The target was the lactose/cellobiose-specific IIB subunit of a PTS system from Holdemania, or possibly one domain of it.

Target sequence: MIKILICCASGSGTSQLMAITAQKACKSAGVEANVKHCPIAEGKSSARNYDLVLTSPAFIKMFDSAKAAGVNVYPLKNPLSQDEIIAALKAAGYIS

Starting antibody Fv, numbered sequentially along each chain: VH: EVQLVQSGAEVKKPGESLRISCKGSGYDFTKYYITWVRQMPGKGLEWMGRILAETGVINYSPSFQGHVTISADKSISTAYLQWSSLKASDTAMYYCARGNDKLGSYFDYWGQGTLVTVSS VL: DIQMTQSPSSLSASVGDRVTITCRASQSNDDPLNWYQQKPGKAPKLLIYADDKLQSGVPSRFSGSGSGTDFTLTISSLQPEDFATYYCQQRFGATQWTFGQGTKVEIK

Modelled complex:
């Protein structure tokens, strides 16, 4: 089961919808996943506990330390796009 | 049969560089993580990092990030662990191990180990 | 960082004894816990994966149990070849695989 973290400026609203979208995308792609969401500040400190971090382009550099450690971090231009989430799963090597 | 064969023992001085190898056979090398594990003399096991040759994804333990480099050459089914400047505290046994699947959650096959001795 | 604490750190036992080794994670985790055996001068060998699943070729006297933060390796009847050091291991994310400190099982 892969661990996915969804981050936005707050831990509610948009991040919750992104988490629902990511869970649907994983199910449709046949990937077993545990999807969590949190505020950006919490996500920055906990990113190492996840396999994949998805966030908006505005926050991507907040995860530079985690990226340097090899955590998969991808921006979502449209946070409700299953196609972008599936592309991130492919880029991270979880699907072909 | 799955096998991981590591390069031979090394004796080095502080400040020298070193690259040790782990060659996999009997499976599709590119589809599985190769993990490096350190065991200092008389001590337990420490996860150092891993690589998936198919994607080039590398993950480092925070304790080893910046001190070692992990790489692979998929054309010869080989993973590498590399130091640019060895320290005496790098004296240890180093194992490579195969991760089970795309997550590499457990290590089902292990290399025989490479003893690295760093002394002045 | 997340710690894995094994108890006991060492034990002495006789052939035929029931041996129980515990592993406690400092934080609960959804990832499976694994157990390894290491004999002196040898590479570790996988015994139990995914909490309770026996690796191929491992004798049925070995069993794993537990969940959350507390896990147990049991050897139902200790054999001469079982004198070794045992490690638990769990993944906590992309950059952290943690082994326990080890439990050495010695001849009494």
């Amino acid at each position: 089961m892969i661990k996915i973290l969804i981050c936005c400026a707050s831990g509610s609203g948009t991040s919750q919808l992104m988490a629902i979208t990511a869970q649907k995308a994983c199910k449709s792609a046949g990937v077993e996943a545990n999807v969590k969401h949190c505020p950006i500040a919490e996500g920055k400190s906990s990113a190492r506990n996840y396999d994949l971090v998805l966030t908006s382009p505005a926050f991507i550099k907040m995860f530079d330390s985690a990226k340097a450690a090899g955590v998969n971090v991808y921006p979502l231009k449209n946070p409700l796009s299953q196609d972008e989430i599936i592309a991130a799963l492919k880029a991270a090597g979880y699907i072909s | 049969e799955v096998q991981l064969v590591q390069s031979g023992a090394e004796v080095k001085k502080p400040g020298e560089s070193l690259r040790i190898s782990c060659k996999g056979s009997g499976y599709d090398f590119t589809k599985y993580y190769i993990t490096w594990v350190r065991q200092m003399p008389g001590k337990g096991l420490e996860w150092m990092g891993r690589i998936l040759a198919e994607t080039g994804v590398i993950n480092y333990s925070p304790s080893f990030q910046g001190h070692v480099t992990i790489s692979a050459d998929k054309s010869i089914s080989t993973a590498y662990l590399q130091w640019s400047s060895l320290k005496a505290s790098d004296t240890a046994m180093y194992y490579c191990a195969r991760g089970n699947d795309k997550l590499g959650s457990y290590f089902d096959y292990w290399g025989q180990g490479t003893l690295v001795t760093v002394s002045s | 960082d997340i710690q894995m604490t094994q108890s006991p750190s060492s034990l002495s036992a006789s052939v035929g004894d029931r041996v129980t080794i515990t592993c406690r994670a400092s934080q609960s985790n959804d990832d499976p816990l694994n157990w390894y055996q290491q004999k002196p001068g040898k590479a570790p060998k996988l015994l139990i994966y995914a909490d309770d699943k026996l690796q191929s070729g491992v004798p049925s006297r070995f069993s794993g149990s537990g969940s959350g933060t507390d896990f147990t390796l049991t050897i139902s009847s200790l054999q001469p070849e079982d004198f070794a050091t045992y490690y638990c291991q769990q993944r906590f994310g992309a950059t952290q695989w943690t082994f326990g400190q080890g439990t050495k099982v010695e001849i009494k």

All structures and binding outcomes here were computed, and none was measured at the bench.

Step 1 tried light F92Y + G93P + Q96R on the target: a probable impairment. These CDR-L3 mutations added a hydroxyl, a backbone constraint and a positive charge. Neither the starting design nor the variant could be placed reliably on the target, so no contact explained the result. The starting design remained the incumbent, the best so far.

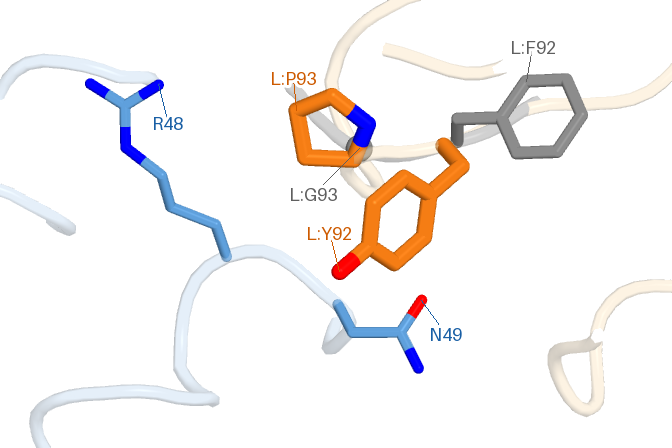
Light F92Y + G93P near target Arg48 and Asn49, with the old binder laid onto the new pose, old side chains in gray, new ones in orange and target residues in blue. Throughout, dashed lines are the polar contacts of just the one model drawn; the text follows the consensus of the predictions, so the two can differ.

In step 2, with heavy D101N, the binder was predicted to hold the target more loosely. The mutation removed a negative charge from CDR-H3 while keeping roughly the same shape. The docking stayed uncertain, and Asp101 was retained.

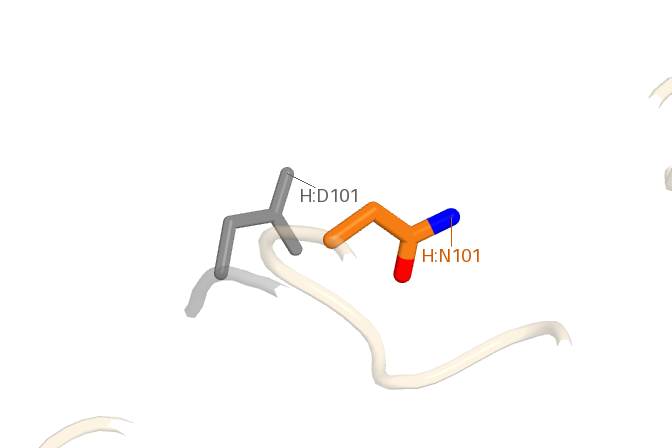
Heavy D101N, with no target residue close enough to be drawn.

Relative to the incumbent, step 3, heavy K102G with light D31S + A94L, was predicted to bind worse. It stripped charges from CDR-H3 and CDR-L1 and added hydrophobic bulk to CDR-L3. There was no dependable geometry in which to separate these effects, and all were dropped.

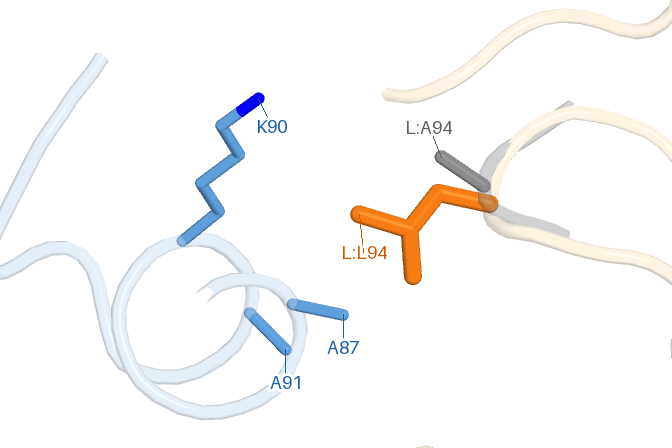
Light A94L near target Ala87, Lys90 and Ala91, with the old binder laid onto the new pose.

After heavy K102P, in step 4, the modelled interface was plausibly less stable. Proline replaced a flexible, charged CDR-H3 side chain with a ring that restricts the backbone. The model could not show which change mattered, and Lys102 stayed.

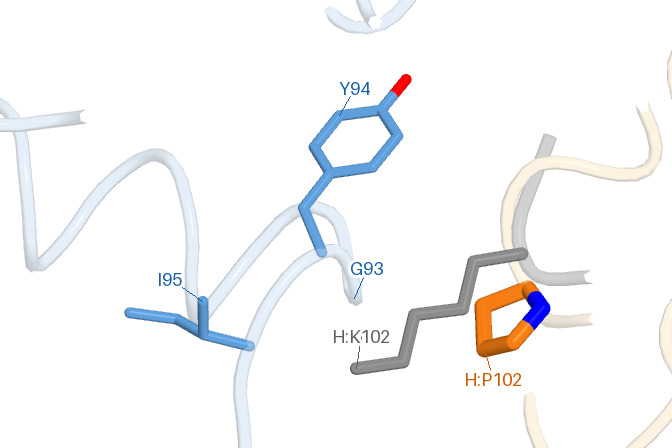
Heavy K102P near target Gly93, Tyr94 and Ile95.

Step 5 altered the binder by heavy L103I with light D30L + G93D, and its predicted grip loosened. The mutations moved a side-chain branch in CDR-H3, removed an acid from CDR-L1 and added one to CDR-L3. No trustworthy contacts emerged, and the incumbent stood.

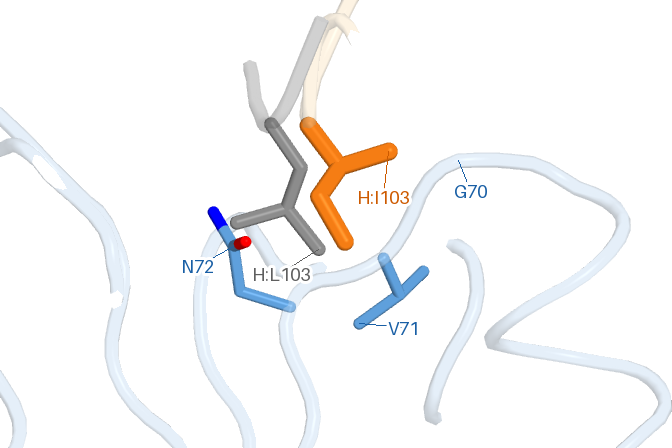
Heavy L103I near target Gly70, Val71 and Asn72, with the old binder laid onto the new pose.

Step 6, heavy I58V with light N29W + D31L, was a probable impairment. It trimmed a CDR-H2 side chain and made CDR-L1 bulkier and more hydrophobic. The added nonpolar surface brought no settled binding mode, and the set was discarded.

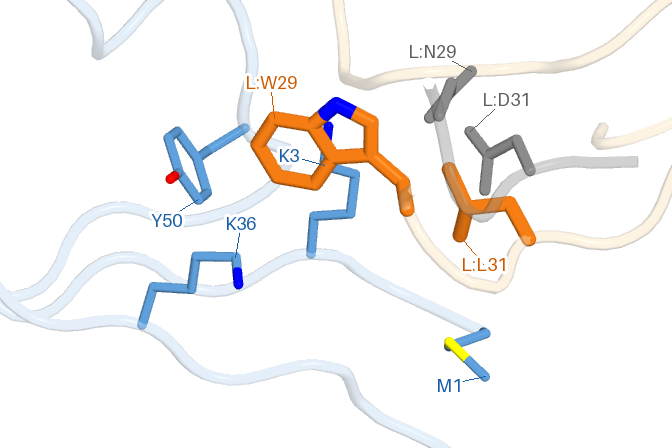
Light N29W + D31L near target Met1, Lys3, Lys36 and Tyr50.

With heavy L103R and light N29T + G93T, in step 7, the binder was expected to bind more loosely. CDR-H3 gained a positive charge, while CDR-L1 and CDR-L3 each took a branched polar residue. The placement was still too doubtful to interpret, and none was kept.

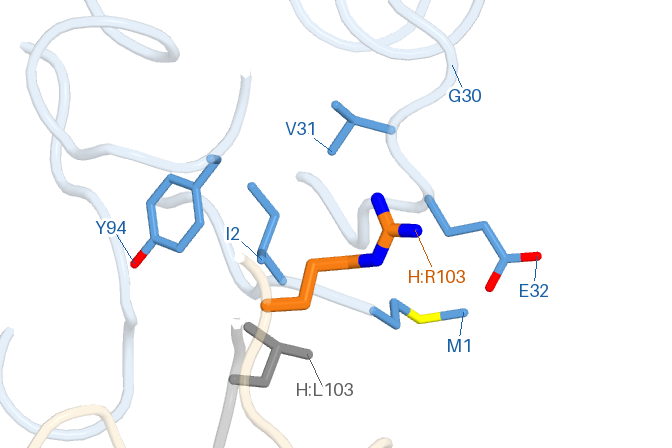
Heavy L103R near target Met1, Ile2, Gly30, Val31, Glu32 and Tyr94.

Compared with the incumbent, step 8, heavy K102R + L103P + S105G, was computed to bind worse. It kept the charge of CDR-H3 but stiffened the backbone at one point and freed it at another. Contacts again offered no explanation, and the starting sequence carried on.

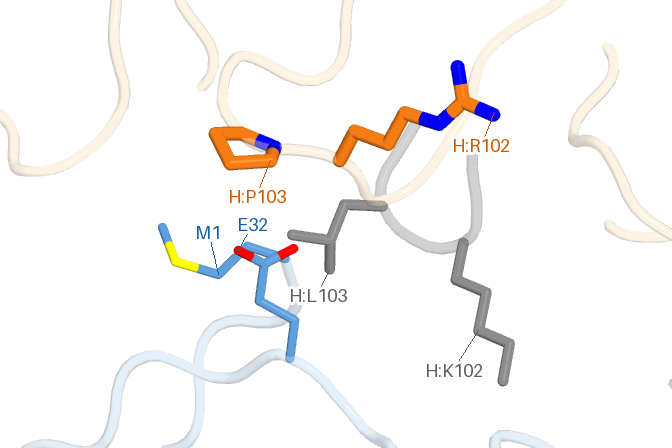
Heavy K102R + L103P near target Met1 and Glu32, with the old binder laid onto the new pose.

Following heavy L52Y with light N29T + G93A, in step 9, the modelled interface was plausibly more stable. A credible pose appeared. Heavy Tyr52 in CDR-H2 packed against target Gly93, light Ala93 in CDR-L3 rested on target Asn49 and Tyr50, and light Thr29 only grazed target Lys3.

A flat ring can lie close to glycine, which has no side chain in the way, and alanine adds a little packing surface at little steric cost. Either may have helped, but no mutation was isolated, and N29T had also been part of the losing step 7. All three entered the new incumbent.

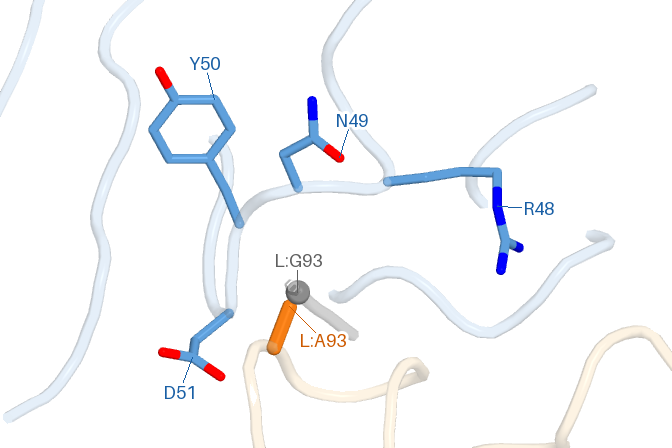
Light G93A near target Arg48, Asn49, Tyr50 and Asp51.

Step 10 altered the binder by heavy Y33F, which greatly tightened its predicted grip. In CDR-H1, Tyr33 had hydrogen-bonded to the backbone of target Ala92 and Gly93 and packed on Gly93. Phe33 gave up the bonds and kept the packing. Elsewhere, heavy Arg50 gained a hydrogen bond to target Tyr94, and light Ala94 came to lie against target Asp51.

The hydroxyl may have held the binder in a position that suited the rest of the interface less well. A modelled hydrogen bond was evidently not always worth keeping. This variant became the incumbent.

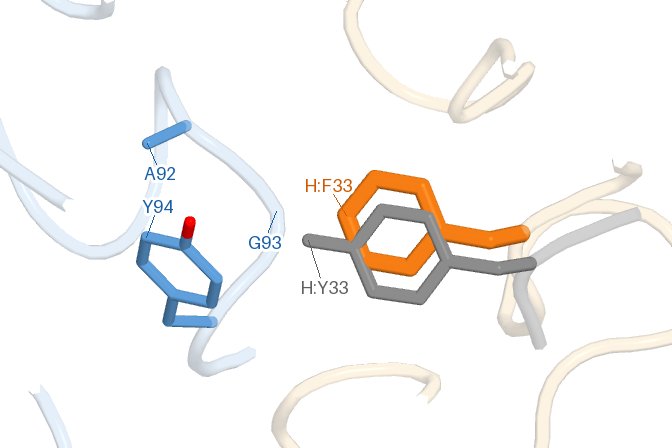
Heavy Y33F near target Ala92, Gly93 and Tyr94.

Step 11, heavy K31P + Y52L with light A93L, was a probable impairment, and a large one. Heavy Lys31 had only brushed target Ser96, whereas heavy Tyr52 had covered target Gly93 and light Ala93 had sat against target Asn49 and Tyr50. The variant could no longer be docked with confidence. Removing the ring, crowding the alanine's site or constraining CDR-H1 could each have been responsible. The incumbent was unchanged.

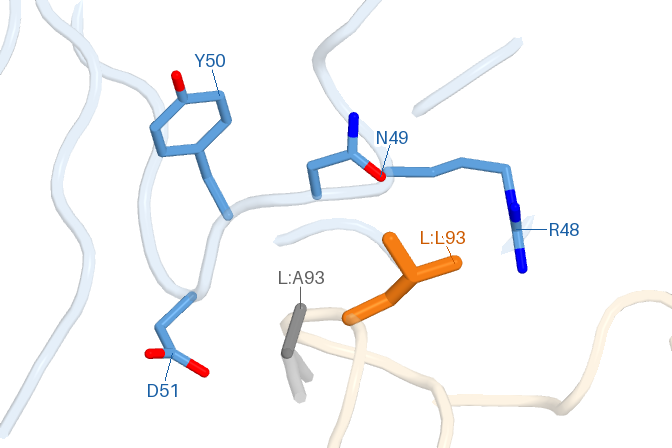
Light A93L near target Arg48, Asn49, Tyr50 and Asp51, with the variant laid onto the earlier design's pose.

With heavy K102S, in step 12, the binder was predicted to hold the target far more loosely. Lys102 had hydrogen-bonded to the backbone of target Gly30, in a loop, and with serine the whole pose became unreliable. Serine was presumably too short to make that link. Glycine, proline and arginine had also appeared here in losing designs, though on a poorly docked background and only proline on its own. Lys102 was kept.

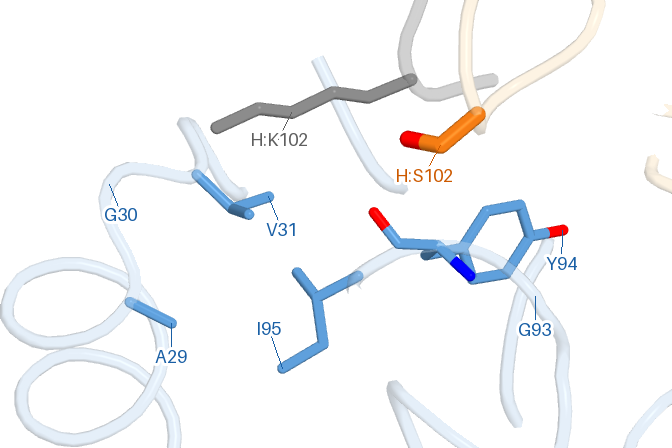
Heavy K102S near target Ala29, Gly30, Val31 and Tyr94, with the variant laid onto the earlier design's pose.

Against the incumbent, step 13, heavy L103K, was predicted to bind much worse. Leu103 had packed on target Met1, Ile2 and Tyr94, a largely hydrophobic patch. Lysine still touched Ile2 and Tyr94 but not Met1. The bond from heavy Lys102 to target Gly30 also went, as did the salt bridge between light Asp31 and target Lys3.

Light Thr29 gained a hydrogen bond to Lys3 and light Asp30 packed on Met1, apparently without making up the loss. The patch seemed to prefer leucine's nonpolar shape to a long charged chain, and the mutation was rejected.

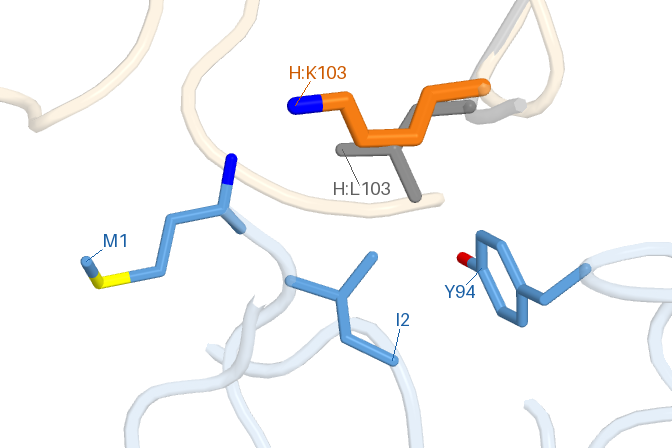
Heavy L103K near target Met1, Ile2 and Tyr94.

After heavy F33K + T55S with light A94G, in step 14, the modelled interface was plausibly far less stable. Heavy Lys33 kept the packing on target Gly93 and bonded to the backbone of Ala92, while heavy Ser55 preserved threonine's hydrogen bond and packing at target Ala91. Light Gly94 exchanged alanine's packing and backbone bond at target Asp51 for a backbone bond with Tyr50.

Heavy Pro62 picked up target Ala69 as heavy Gln65 lost it, light Thr95 left target Val71, and the bond from heavy Arg50 to target Tyr94 disappeared. As with Tyr33, a polar group bonding to Ala92 coincided with the absence of that Arg50 bond. The pattern was suggestive, but the mutations were not separated, and none was carried forward.

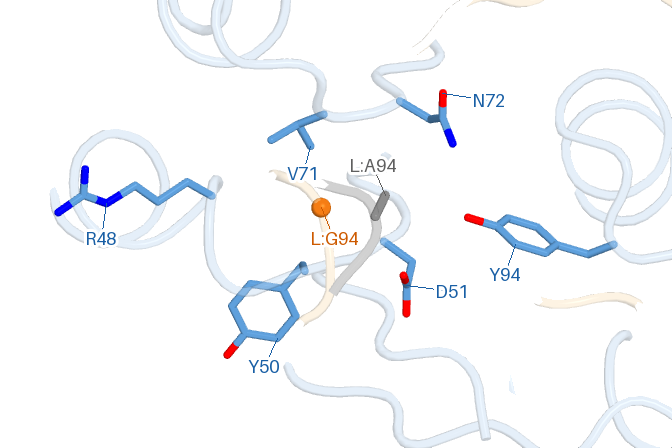
Light A94G near target Arg48, Tyr50, Asp51 and Val71.

Step 15 altered the binder by light T95I, and its predicted grip loosened sharply. Thr95 in CDR-L3 had packed on target Gly70 and Val71. Isoleucine kept that packing and also reached target Arg48, but heavy Arg50 again lost its bond to target Tyr94. The larger side chain may have nudged the binder out of register, so Thr95 stayed.

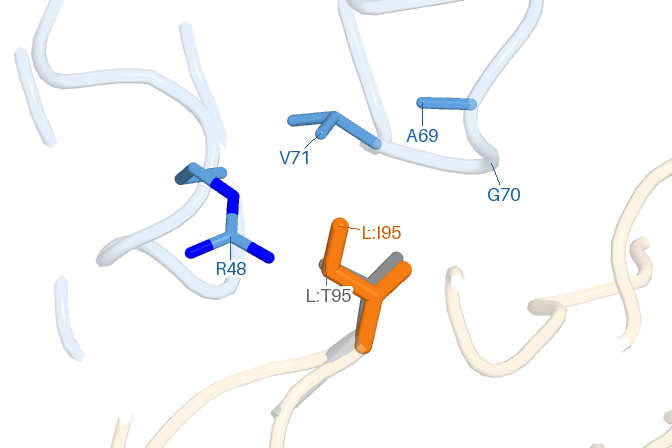
Light T95I near target Arg48, Ala69, Gly70 and Val71.

The best design overall was the one from step 10, carrying heavy Y33F + L52Y and light N29T + G93A. It was predicted to bind far better than the start, with moderate confidence in the modelled interface.

Final sequence: VH: EVQLVQSGAEVKKPGESLRISCKGSGYDFTKYFITWVRQMPGKGLEWMGRIYAETGVINYSPSFQGHVTISADKSISTAYLQWSSLKASDTAMYYCARGNDKLGSYFDYWGQGTLVTVSS VL: DIQMTQSPSSLSASVGDRVTITCRASQSTDDPLNWYQQKPGKAPKLLIYADDKLQSGVPSRFSGSGSGTDFTLTISSLQPEDFATYYCQQRFAATQWTFGQGTKVEIK

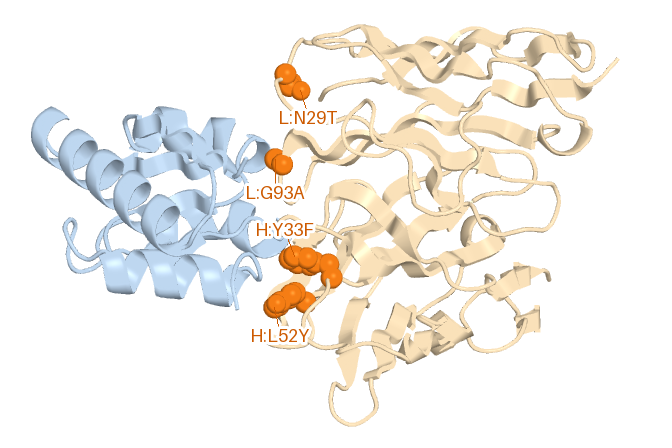
The whole final complex, with the target in pale blue, the binder in pale orange and side chains that differ from the start as orange spheres.

The predictions favored aromatic rings over target Gly93: phenylalanine at heavy 33 and, less certainly, tyrosine at heavy 52. They favored leucine at heavy 103 against target Met1, Ile2 and Tyr94, and lysine at heavy 102 reaching the Gly30 backbone. The bond from heavy Arg50 to target Tyr94 accompanied the large gain and was missing from several large losses.

Small residues at light 93 to 95, here alanine, alanine and threonine, appeared to suit target Asn49 to Asp51, Gly70 and Val71. The final model also paired light Asp1, Asp31 and Arg91 with target Arg48, Lys3 and Asp51, respectively, and bonded heavy Thr55 to the Ala91 backbone, though none of these was tested alone. The predictions argued against a polar tip at heavy 33, a short side chain at heavy 102, a positive charge at heavy 103 and added bulk at light 95, and possibly at light 93.